# Antibody variants against the SET domain of *Drosophila* Trr

The surface covered by this antibody Fv lies on the SET domain of the *Drosophila melanogaster* histone-lysine N-methyltransferase Trr. It consists of strands in which hydrophobic and acidic side chains sit side by side, bordered by loops rich in charged residues.

Target sequence: NNVYLARSKIQGLGLYAARDIEKHTMIIEYIGEVIRTEVSEIREKQYESKNRGIYMFRLDEDRVVDATLSGGLARYINHSCNPNCVTEIVEVDRDVRIIIFAKRKIYRGEELSYDYK

Starting Fv: VH: EVQLVQSGAEVKKPGSSVKVSCKASGGTFRYHIFSWVRQAPGQGLEWMGGIDPMLDFANYAQKFQGRVTITADESTSTAYMELSSLRSEDTAVYYCARSPSAASKHLDSWGQGTLVTVSS VL: NFMLTQPHSVSESPGKTVTISCTRSSGSIRIYYVYWYQQRPGSAPTTVIYRNNKRPSGVPDRFSGSIDSSSNSASLTISGLKTEDEADYYCQSYGLFFGFLVFGGGTKLTVL

The predicted pose of the binder on its target:
Amino acid sequence: NNVYLARSKIQGLGLYAARDIEKHTMIIEYIGEVIRTEVSEIREKQYESKNRGIYMFRLDEDRVVDATLSGGLARYINHSCNPNCVTEIVEVDRDVRIIIFAKRKIYRGEELSYDYK
Amino acid sequence: EVQLVQSGAEVKKPGSSVKVSCKASGGTFRYHIFSWVRQAPGQGLEWMGGIDPMLDFANYAQKFQGRVTITADESTSTAYMELSSLRSEDTAVYYCARSPSAASKHLDSWGQGTLVTVSS
Amino acid sequence: NFMLTQPHSVSESPGKTVTISCTRSSGSIRIYYVYWYQQRPGSAPTTVIYRNNKRPSGVPDRFSGSIDSSSNSASLTISGLKTEDEADYYCQSYGLFFGFLVFGGGTKLTVL
Repeated sequence: NNVYLARSKIQGLGLYAARDIEKHTMIIEYIGEVIRTEVSEIREKQYESKNRGIYMFRLDEDRVVDATLSGGLARYINHSCNPNCVTEIVEVDRDVRIIIFAKRKIYRGEELSYDYK
Repeated sequence: EVQLVQSGAEVKKPGSSVKVSCKASGGTFRYHIFSWVRQAPGQGLEWMGGIDPMLDFANYAQKFQGRVTITADESTSTAYMELSSLRSEDTAVYYCARSPSAASKHLDSWGQGTLVTVSS
Repeated sequence: NFMLTQPHSVSESPGKTVTISCTRSSGSIRIYYVYWYQQRPGSAPTTVIYRNNKRPSGVPDRFSGSIDSSSNSASLTISGLKTEDEADYYCQSYGLFFGFLVFGGGTKLTVL
């Protein structure tokens, strides 16, 4: 188990390294409901109208992963302009997945972050 | 159609550095992953590293860590590979190659190759 | 880390069929796609098979790819062998380690 959830130094909740994580190794998958772009646009407006946090990650021109209501722990990874994580969209087991990797060696207890571009 | 055009052959002395360029045309440069692959005479293909220009982030094979630097210049649509502390064993053809998207590990386009000869 | 192991060379007569194997040392061949490249002397590699078993436009249907989970290997099969198929062939795959690629050692195909 590579991560744990705790109060963020940045905002709200954040995700932290539970052990040392070597550069370029997998930390966690960003999971959620795969939806079409037009559905994501409708949902985003609905979430905004309810003042709800929005957790979405684009896969390609046509598809988005909506982690807002049914996502995993990766949705709690906060933004940084100087991050210790990087995301990769990669083909795994005949599917396109979003994997969070260590951008550098990460020591136990560090808060995880990636650039939200 | 994607084309990858590399800089010309080089002859280098041991201990020096070489920087090879790879200019991409066709497609949108920052949407592709660029890799550098070398091939010593009579040998197989060896992945050296690659770069994601959108993230400005490169990764290197452990064998080359510390000697290779891979960079990308979006304004000129050009990727670069610099190998330092050259040895005779670095004599090889150096290829740049491109994936069709961030998600793909397929090297679907290759440059013509750049021969780097290291001799004293 | 893992390795992809190929035979060093294979040979066969025109019109016959050859199969070139590519065995993955760790991690499942089924989970990560395999790509096959052809390299003729003096030229850059070109793709003959992508995503295990698909052919790019312009590659004849006598080239095919398959995987076998029980032996943890991929295979490139060339039927109706022609003299222009004489080349080096490389398999390539990847894993869950950011950005890295692995090539097999390559197989020299001789058409006699």

All structures and outcomes here are computed, with each effect judged by a predicted interface score and nothing measured in the laboratory. Numbering is sequential along each chain. Antibody residues are marked VH or VL, and unmarked residues belong to the target.

In the starting model, VH Lys105, VL Arg51 and VL Arg30 form salt bridges with Glu88, Glu91 and Asp93, respectively, while VH Phe57 and VL Phe98 rest against Val86. Each variant is built on and compared with the current lead, initially this design.

## 1. VH 55 and VL 31

The first variant changes VH leucine 55 to glutamate and VL isoleucine 31 to lysine. The leucine, in CDR-H2, grazes Val86 and Thr87; the isoleucine, in CDR-L1, lies against Asp93 and shares a backbone hydrogen bond with it.

The pair is predicted to improve binding and becomes the current lead. VH Glu55 meets Val86, makes a backbone hydrogen bond to Lys103 and forms a salt bridge with Lys117, while VL Lys31 preserves the Asp93 contacts. Both new charges plausibly suit their surroundings, though their contributions cannot be separated.

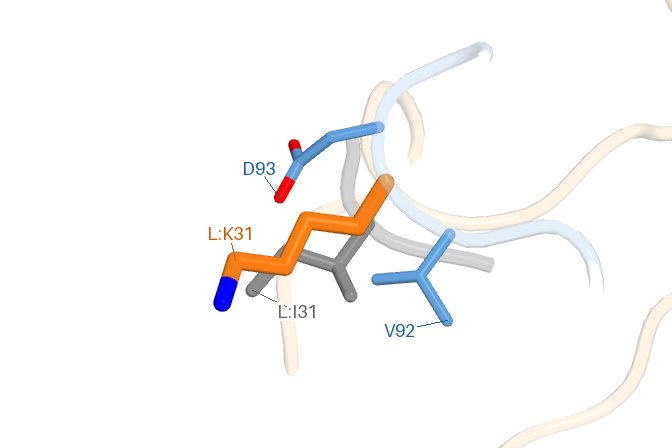
VL isoleucine 31 to lysine beside Val92 and Asp93, with the old side chain gray, the new one orange and target residues blue. Here and below, any dashes link polar atoms that lie close in one sampled model; some don't hold up in repeat predictions, and the text doesn't count them.

## 2. VH 105

In CDR-H3, changing VH lysine 105 to asparagine replaces the salt-bridge partner of Glu88.

The predicted loss is large, and the lysine stays. The antibody can no longer be placed reliably on the target, probably because a short, neutral amide supplies neither the reach nor the charge needed to pair with Glu88.

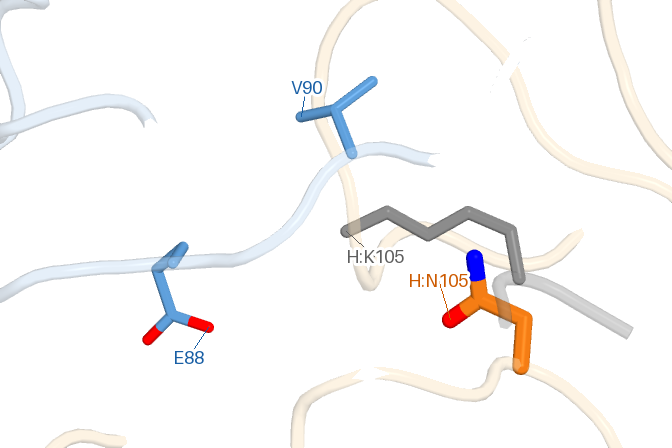
VH lysine 105 to asparagine, with Glu88 and Val90.

## 3. VH 54 and VH 55

Two CDR-H2 neighbours change together: VH methionine 54 to glutamate and VH glutamate 55 to tyrosine. The methionine leans on Lys117, and the original glutamate engages Val86, Lys103 and Lys117.

This variant ranks far worse and is set aside. VH Glu54 hardly reaches Lys117, whereas VH Tyr55 contacts Val86 and Lys117 and hydrogen-bonds to Thr87. Shifting the acid by one position does not recreate the salt bridge, and losing the methionine's packing may add to the cost.

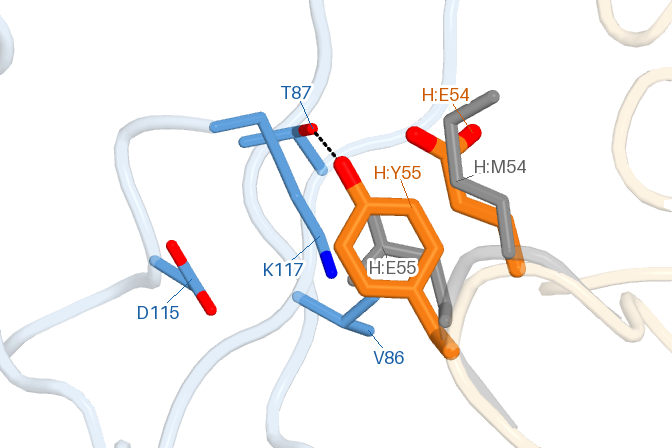
VH methionine 54 to glutamate and VH glutamate 55 to tyrosine, with Val86, Thr87, Asp115 and Lys117.

## 4. VH 102 and VL 99

Here VH alanine 102 to leucine accompanies VL glycine 99 to histidine. The CDR-H3 alanine brushes Ile89, and the CDR-L3 glycine makes a backbone hydrogen bond to Glu88.

The predicted effect is positive, and both changes are carried forward. VL His99 keeps the backbone bond and adds packing and further hydrogen bonding at Glu88. VH Leu102 still only brushes Ile89, and VH Glu55 loses its bond to Lys103. Fuller engagement of Glu88 is a likely explanation, but neither change is tested alone.

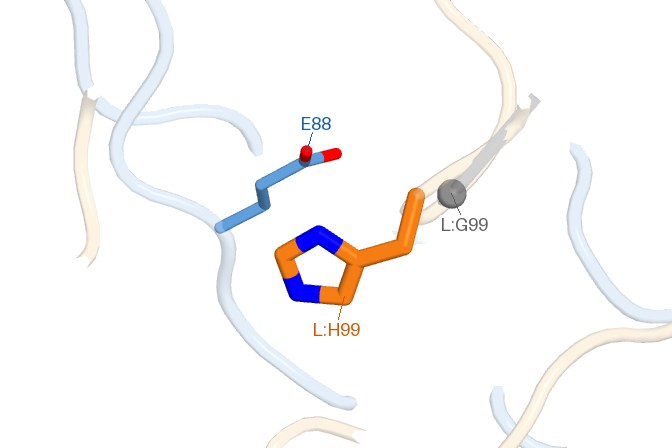
VL glycine 99 to histidine, next to Glu88.

## 5. VH 103 and VL 98

This variant combines VH alanine 103 to aspartate with VL phenylalanine 98 to isoleucine. The alanine sits on Ile89, while the CDR-L3 ring covers Val86, Glu88 and Phe101.

The result is far inferior by the score and is dropped. No dependable binding geometry emerges. A charge against hydrophobic Ile89, the removal of a broad aromatic face, or both could be responsible.

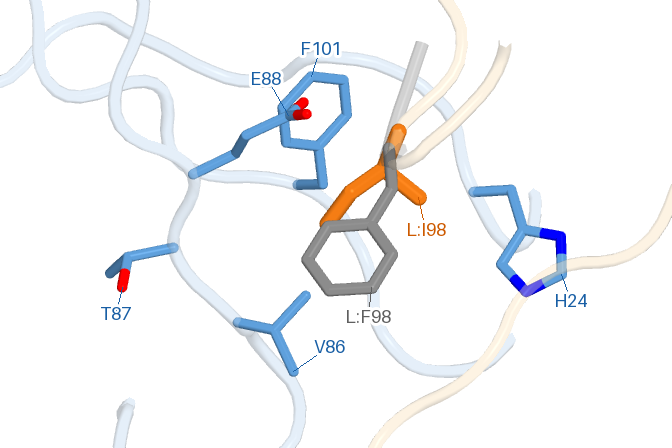
VL phenylalanine 98 to isoleucine, among His24, Val86, Thr87, Glu88 and Phe101.

## 6. VL 97

The change of VL phenylalanine 97 to leucine concerns a CDR-L3 ring that only skims His24, Glu88 and Phe101.

The ranking is essentially unchanged, so the current lead stands. Leucine makes the same glancing contacts, and VL Arg30 gains a backbone hydrogen bond to Arg94. The ring appears to contribute little.

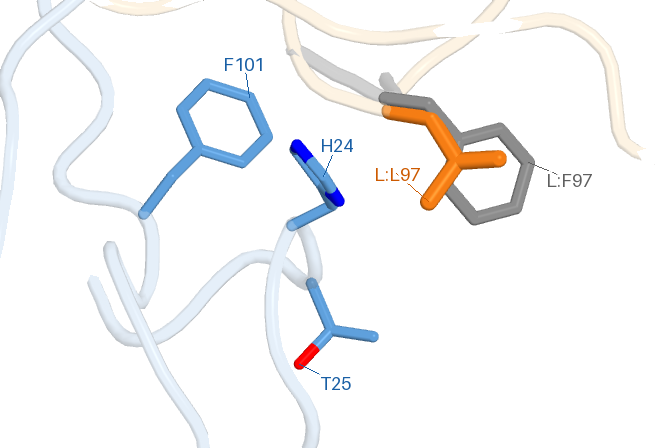
VL phenylalanine 97 to leucine, with His24, Thr25 and Phe101.

## 7. VH 105

Changing VH lysine 105 to arginine alters the side chain paired with Glu88.

A predicted gain follows, and this variant becomes the current lead. VH Arg105 retains the salt bridge, hydrogen-bonds to the Ile89 backbone and lies against Val90. Nearby, VL Phe98 gains a backbone bond to Glu88 as VL His99 loses its additional bond there, and VL Lys31 reaches Val92. The longer side chain and its guanidinium group seem to let one residue hold both the acid and the strand backbone.

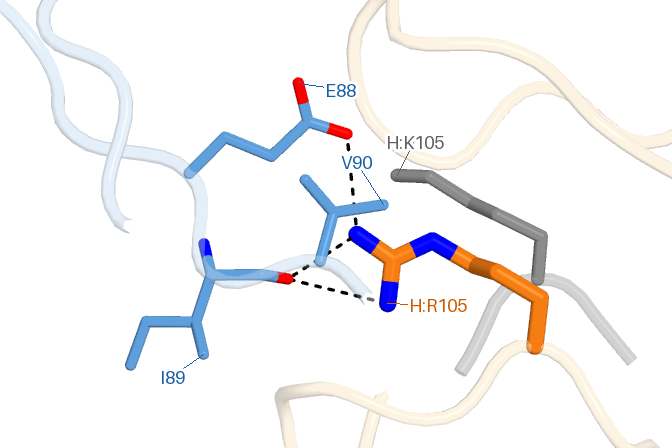
VH lysine 105 to arginine, alongside Glu88, Ile89 and Val90.

## 8. VH 54 and VL 98

VH methionine 54 to glutamate is now paired with VL phenylalanine 98 to asparagine. The methionine contacts Lys117; the phenylalanine meets His24, Val86 and Phe101 and has a backbone bond to Glu88.

Together they are predicted to impair binding severely, and neither is kept. The model finds no trustworthy arrangement of the complex. A small polar amide is probably a poor substitute on this largely hydrophobic patch, although the same VH change also features in the large loss of variant 3.

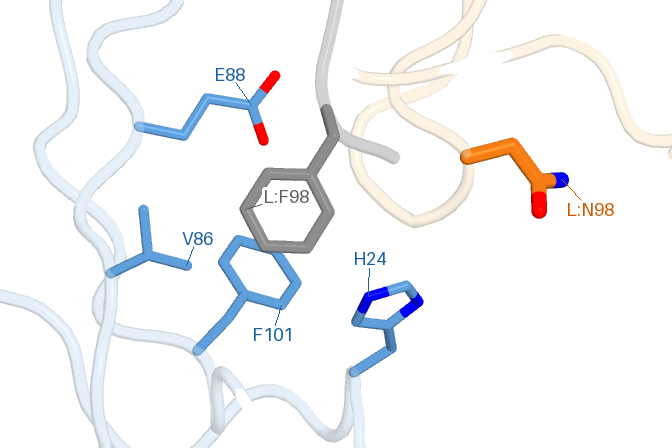
VL phenylalanine 98 to asparagine, superimposed on the earlier design's pose, with His24, Val86, Glu88 and Phe101.

## 9. VL 31 and VL 95

The changes are VL lysine 31 to arginine and VL glycine 95 to arginine. The lysine touches Val92 and pairs with the Asp93 backbone, while the CDR-L3 glycine scarcely meets Glu88.

The predicted effect is neutral, and the variant is not adopted. VL Arg31 adds a salt bridge to Asp93, but VL Arg95 finds no stable partner. The bridge may be worth little if exposed to solvent, or the two changes may offset each other.

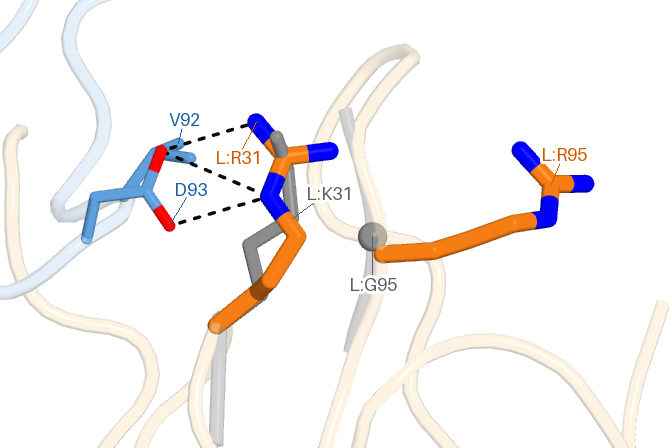
VL lysine 31 to arginine and VL glycine 95 to arginine, with Val92 and Asp93.

## 10. VL 31 and VL 97

VL lysine 31 to asparagine comes with VL phenylalanine 97 to tyrosine. In the current lead, the lysine contacts Val92 and Asp93, and the phenylalanine rests on His24.

The combination ranks worse and is discarded. VL Asn31 keeps only the backbone bond to Asp93, VL Tyr97 grazes Glu88 and Phe101, and VL Phe98 leaves His24. Reduced packing and the removal of a positive charge near Asp93 may both matter.

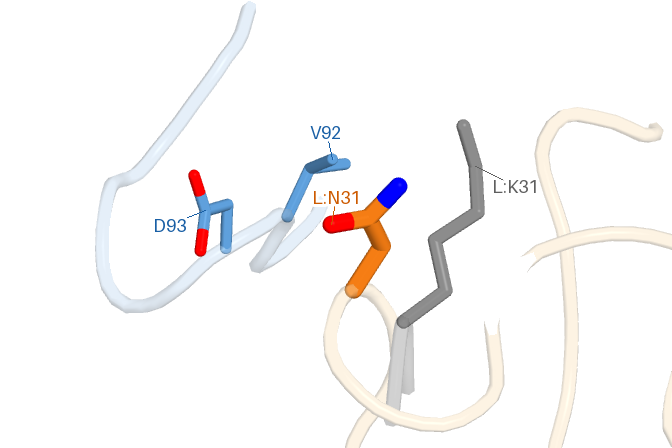
VL lysine 31 to asparagine, beside Val92 and Asp93.

## 11. VH 102 and VH 103

Within CDR-H3, VH leucine 102 to threonine joins VH alanine 103 to tryptophan. Both original residues now contact Ile89, and the alanine also meets Val96 and shares a backbone hydrogen bond with Glu91.

The variant is inferior by the score, leaving the current lead in place. VH Trp103 contacts Ile89 and Val96 but lacks the backbone bond, and VH Thr102 has no lasting contact. In CDR-H1, VH Thr28 and VH Tyr31 lose their hold on the Asp60–Glu61 region. The bulky indole may displace the loop, though the missing leucine could also contribute.

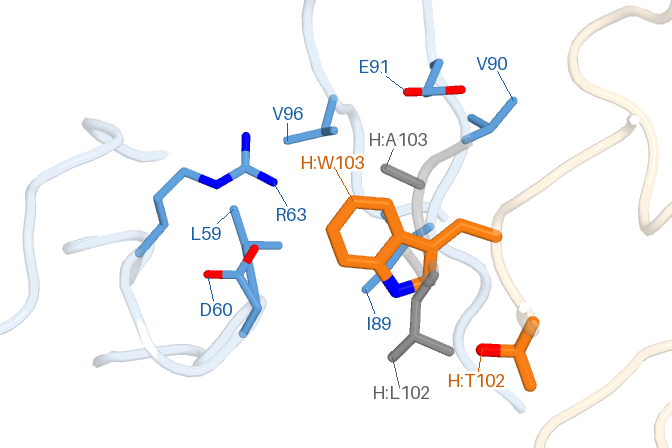
VH leucine 102 to threonine and VH alanine 103 to tryptophan, with Leu59, Asp60, Arg63, Ile89, Val90, Glu91 and Val96.

## 12. VH 55 and VH 103

This variant changes VH glutamate 55 to leucine and VH alanine 103 to valine. The glutamate lies on Val86 and Thr87, hydrogen-bonding to the latter; the alanine contacts Ile89, Glu91 and Val96.

The outcome is a predicted loss, and neither change is retained. VH Leu55 makes only marginal contact. VH Val103 touches Leu59, Ile89, Val90 and Val96 but gives up the Glu91 backbone bond. Broader hydrophobic contact apparently fails to repay the hydrogen bonds lost at the two sites.

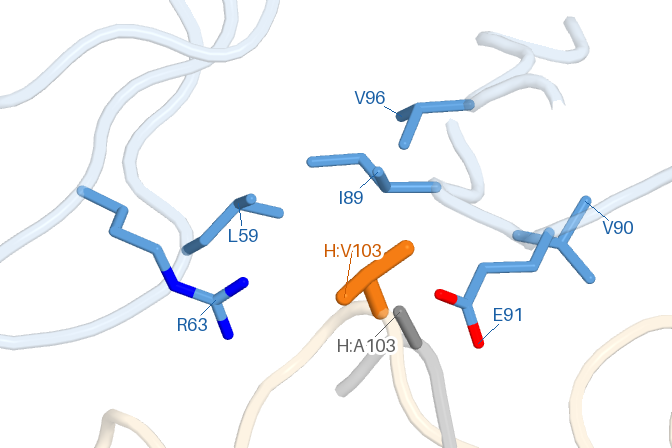
VH alanine 103 to valine, among Leu59, Arg63, Ile89, Val90, Glu91 and Val96.

## 13. VH 104

A single change, VH serine 104 to lysine, affects a CDR-H3 residue in faint contact with Glu91.

Its predicted effect is negative, so the serine remains. The lysine forms no salt bridge with Glu91, which it only brushes, and VL Phe97 loses contact with His24. These contacts do not clearly explain the result.

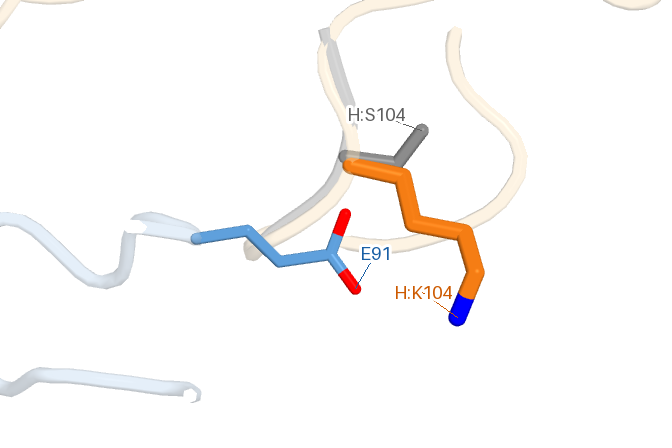
VH serine 104 to lysine, near Glu91.

## 14. VL 35

Changing VL tyrosine 35 to asparagine replaces a CDR-L1 ring that just reaches Glu91.

This variant ranks far worse and is not carried forward. The asparagine has no persistent target contact, and CDR-H1 releases Asp60 and Glu61, while VH Phe57 gains contact with Lys23 and VH Asn59 with His24. Such distant shifts suggest that the tyrosine supports the arrangement of the binding loops.

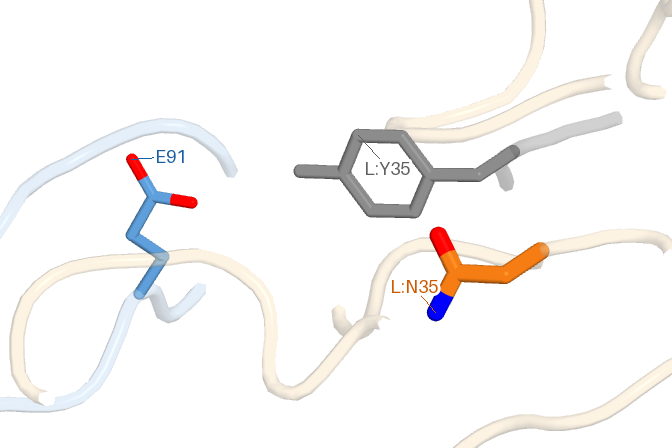
VL tyrosine 35 to asparagine, with Glu91.

## 15. VH 103 and VL 31

VH alanine 103 to glutamate is combined with VL lysine 31 to histidine. The alanine adjoins Ile89 and Val96 and bonds to the Glu91 backbone; the lysine contacts Val92 and Asp93.

The pair is predicted to impair binding and is set aside. VH Glu103 keeps the backbone bond and gains a salt bridge with Arg63, but brings its charge close to Glu91. VL His31 adds hydrogen bonding to Asp93 while leaving Val92, and VL Phe97 and VL Phe98 both part from His24. Repulsion and lost packing may outweigh the new bonds.

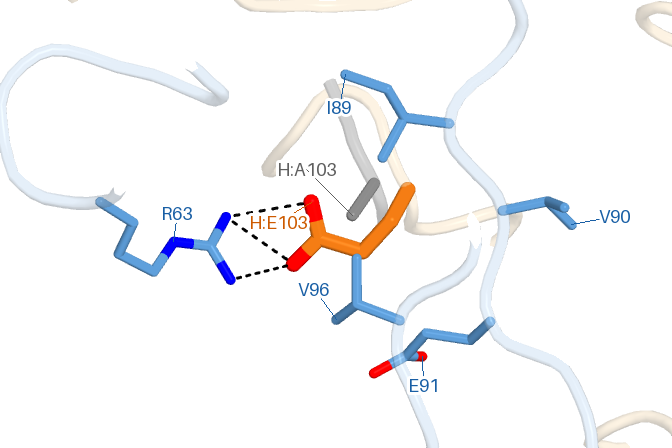
VH alanine 103 to glutamate, with Arg63, Ile89, Val90, Glu91 and Val96.

## 16. VL 97

The change of VL phenylalanine 97 to glycine removes a side chain resting on His24.

The variant ranks level with the current lead, which is retained. Glycine only skims Glu88 and Phe101; CDR-H2 gains contacts at Lys23, His24 and Thr87 as CDR-H1 loses those at Asp60 and Glu61. As with leucine, the ring seems dispensable.

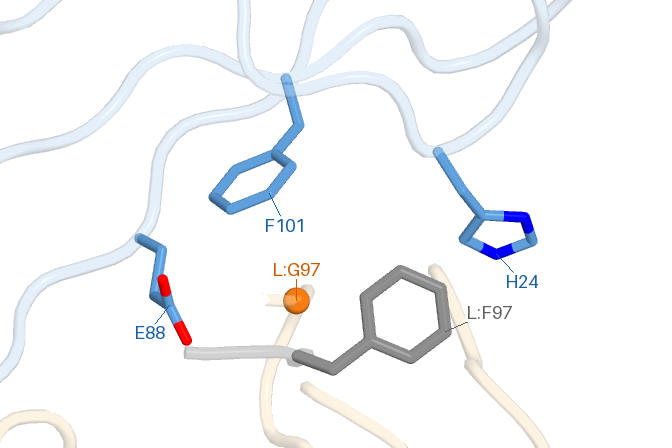
VL phenylalanine 97 to glycine, with His24, Glu88 and Phe101.

## The resulting design and the target's preferences

Variant 7 is the best overall, ranking far better than the start with a confidently predicted interface. It carries VH Glu55, VH Leu102, VH Arg105, VL Lys31 and VL His99.

Final Fv: VH: EVQLVQSGAEVKKPGSSVKVSCKASGGTFRYHIFSWVRQAPGQGLEWMGGIDPMEDFANYAQKFQGRVTITADESTSTAYMELSSLRSEDTAVYYCARSPSLASRHLDSWGQGTLVTVSS VL: NFMLTQPHSVSESPGKTVTISCTRSSGSIRKYYVYWYQQRPGSAPTTVIYRNNKRPSGVPDRFSGSIDSSSNSASLTISGLKTEDEADYYCQSYGLFFHFLVFGGGTKLTVL

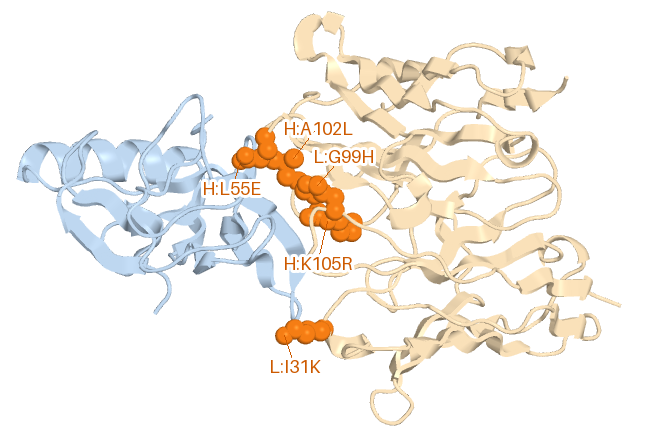
The whole final complex, with the target pale blue, the binder pale orange and side chains that differ from the start as orange spheres.

The predictions favor a binder that follows the target from Val86 to Asp93, engaging both backbone and side chains. The clearest preference is for a long, positive residue at VH 105 facing Glu88, with arginine ahead of lysine. VL His99 also meets Glu88, VL Arg51 pairs with Glu91, and a basic residue at VL 31 appears to suit Asp93.

Paired changes suggest, less firmly, an aromatic ring at VL 98 over Val86 and Phe101, a small alanine at VH 103 against Ile89 and Val96, leucine at VH 102, and methionine followed by glutamate at VH 54 and 55. Tyrosine is favored at VL 35 despite its slight contact, whereas VL 97 tolerates leucine or glycine.

The predictions disfavor asparagine at VH 105 or VL 35 and lysine at VH 104, along with combinations that enlarge or acidify VH 103, put an acid at VH 54 or remove the ring at VL 98.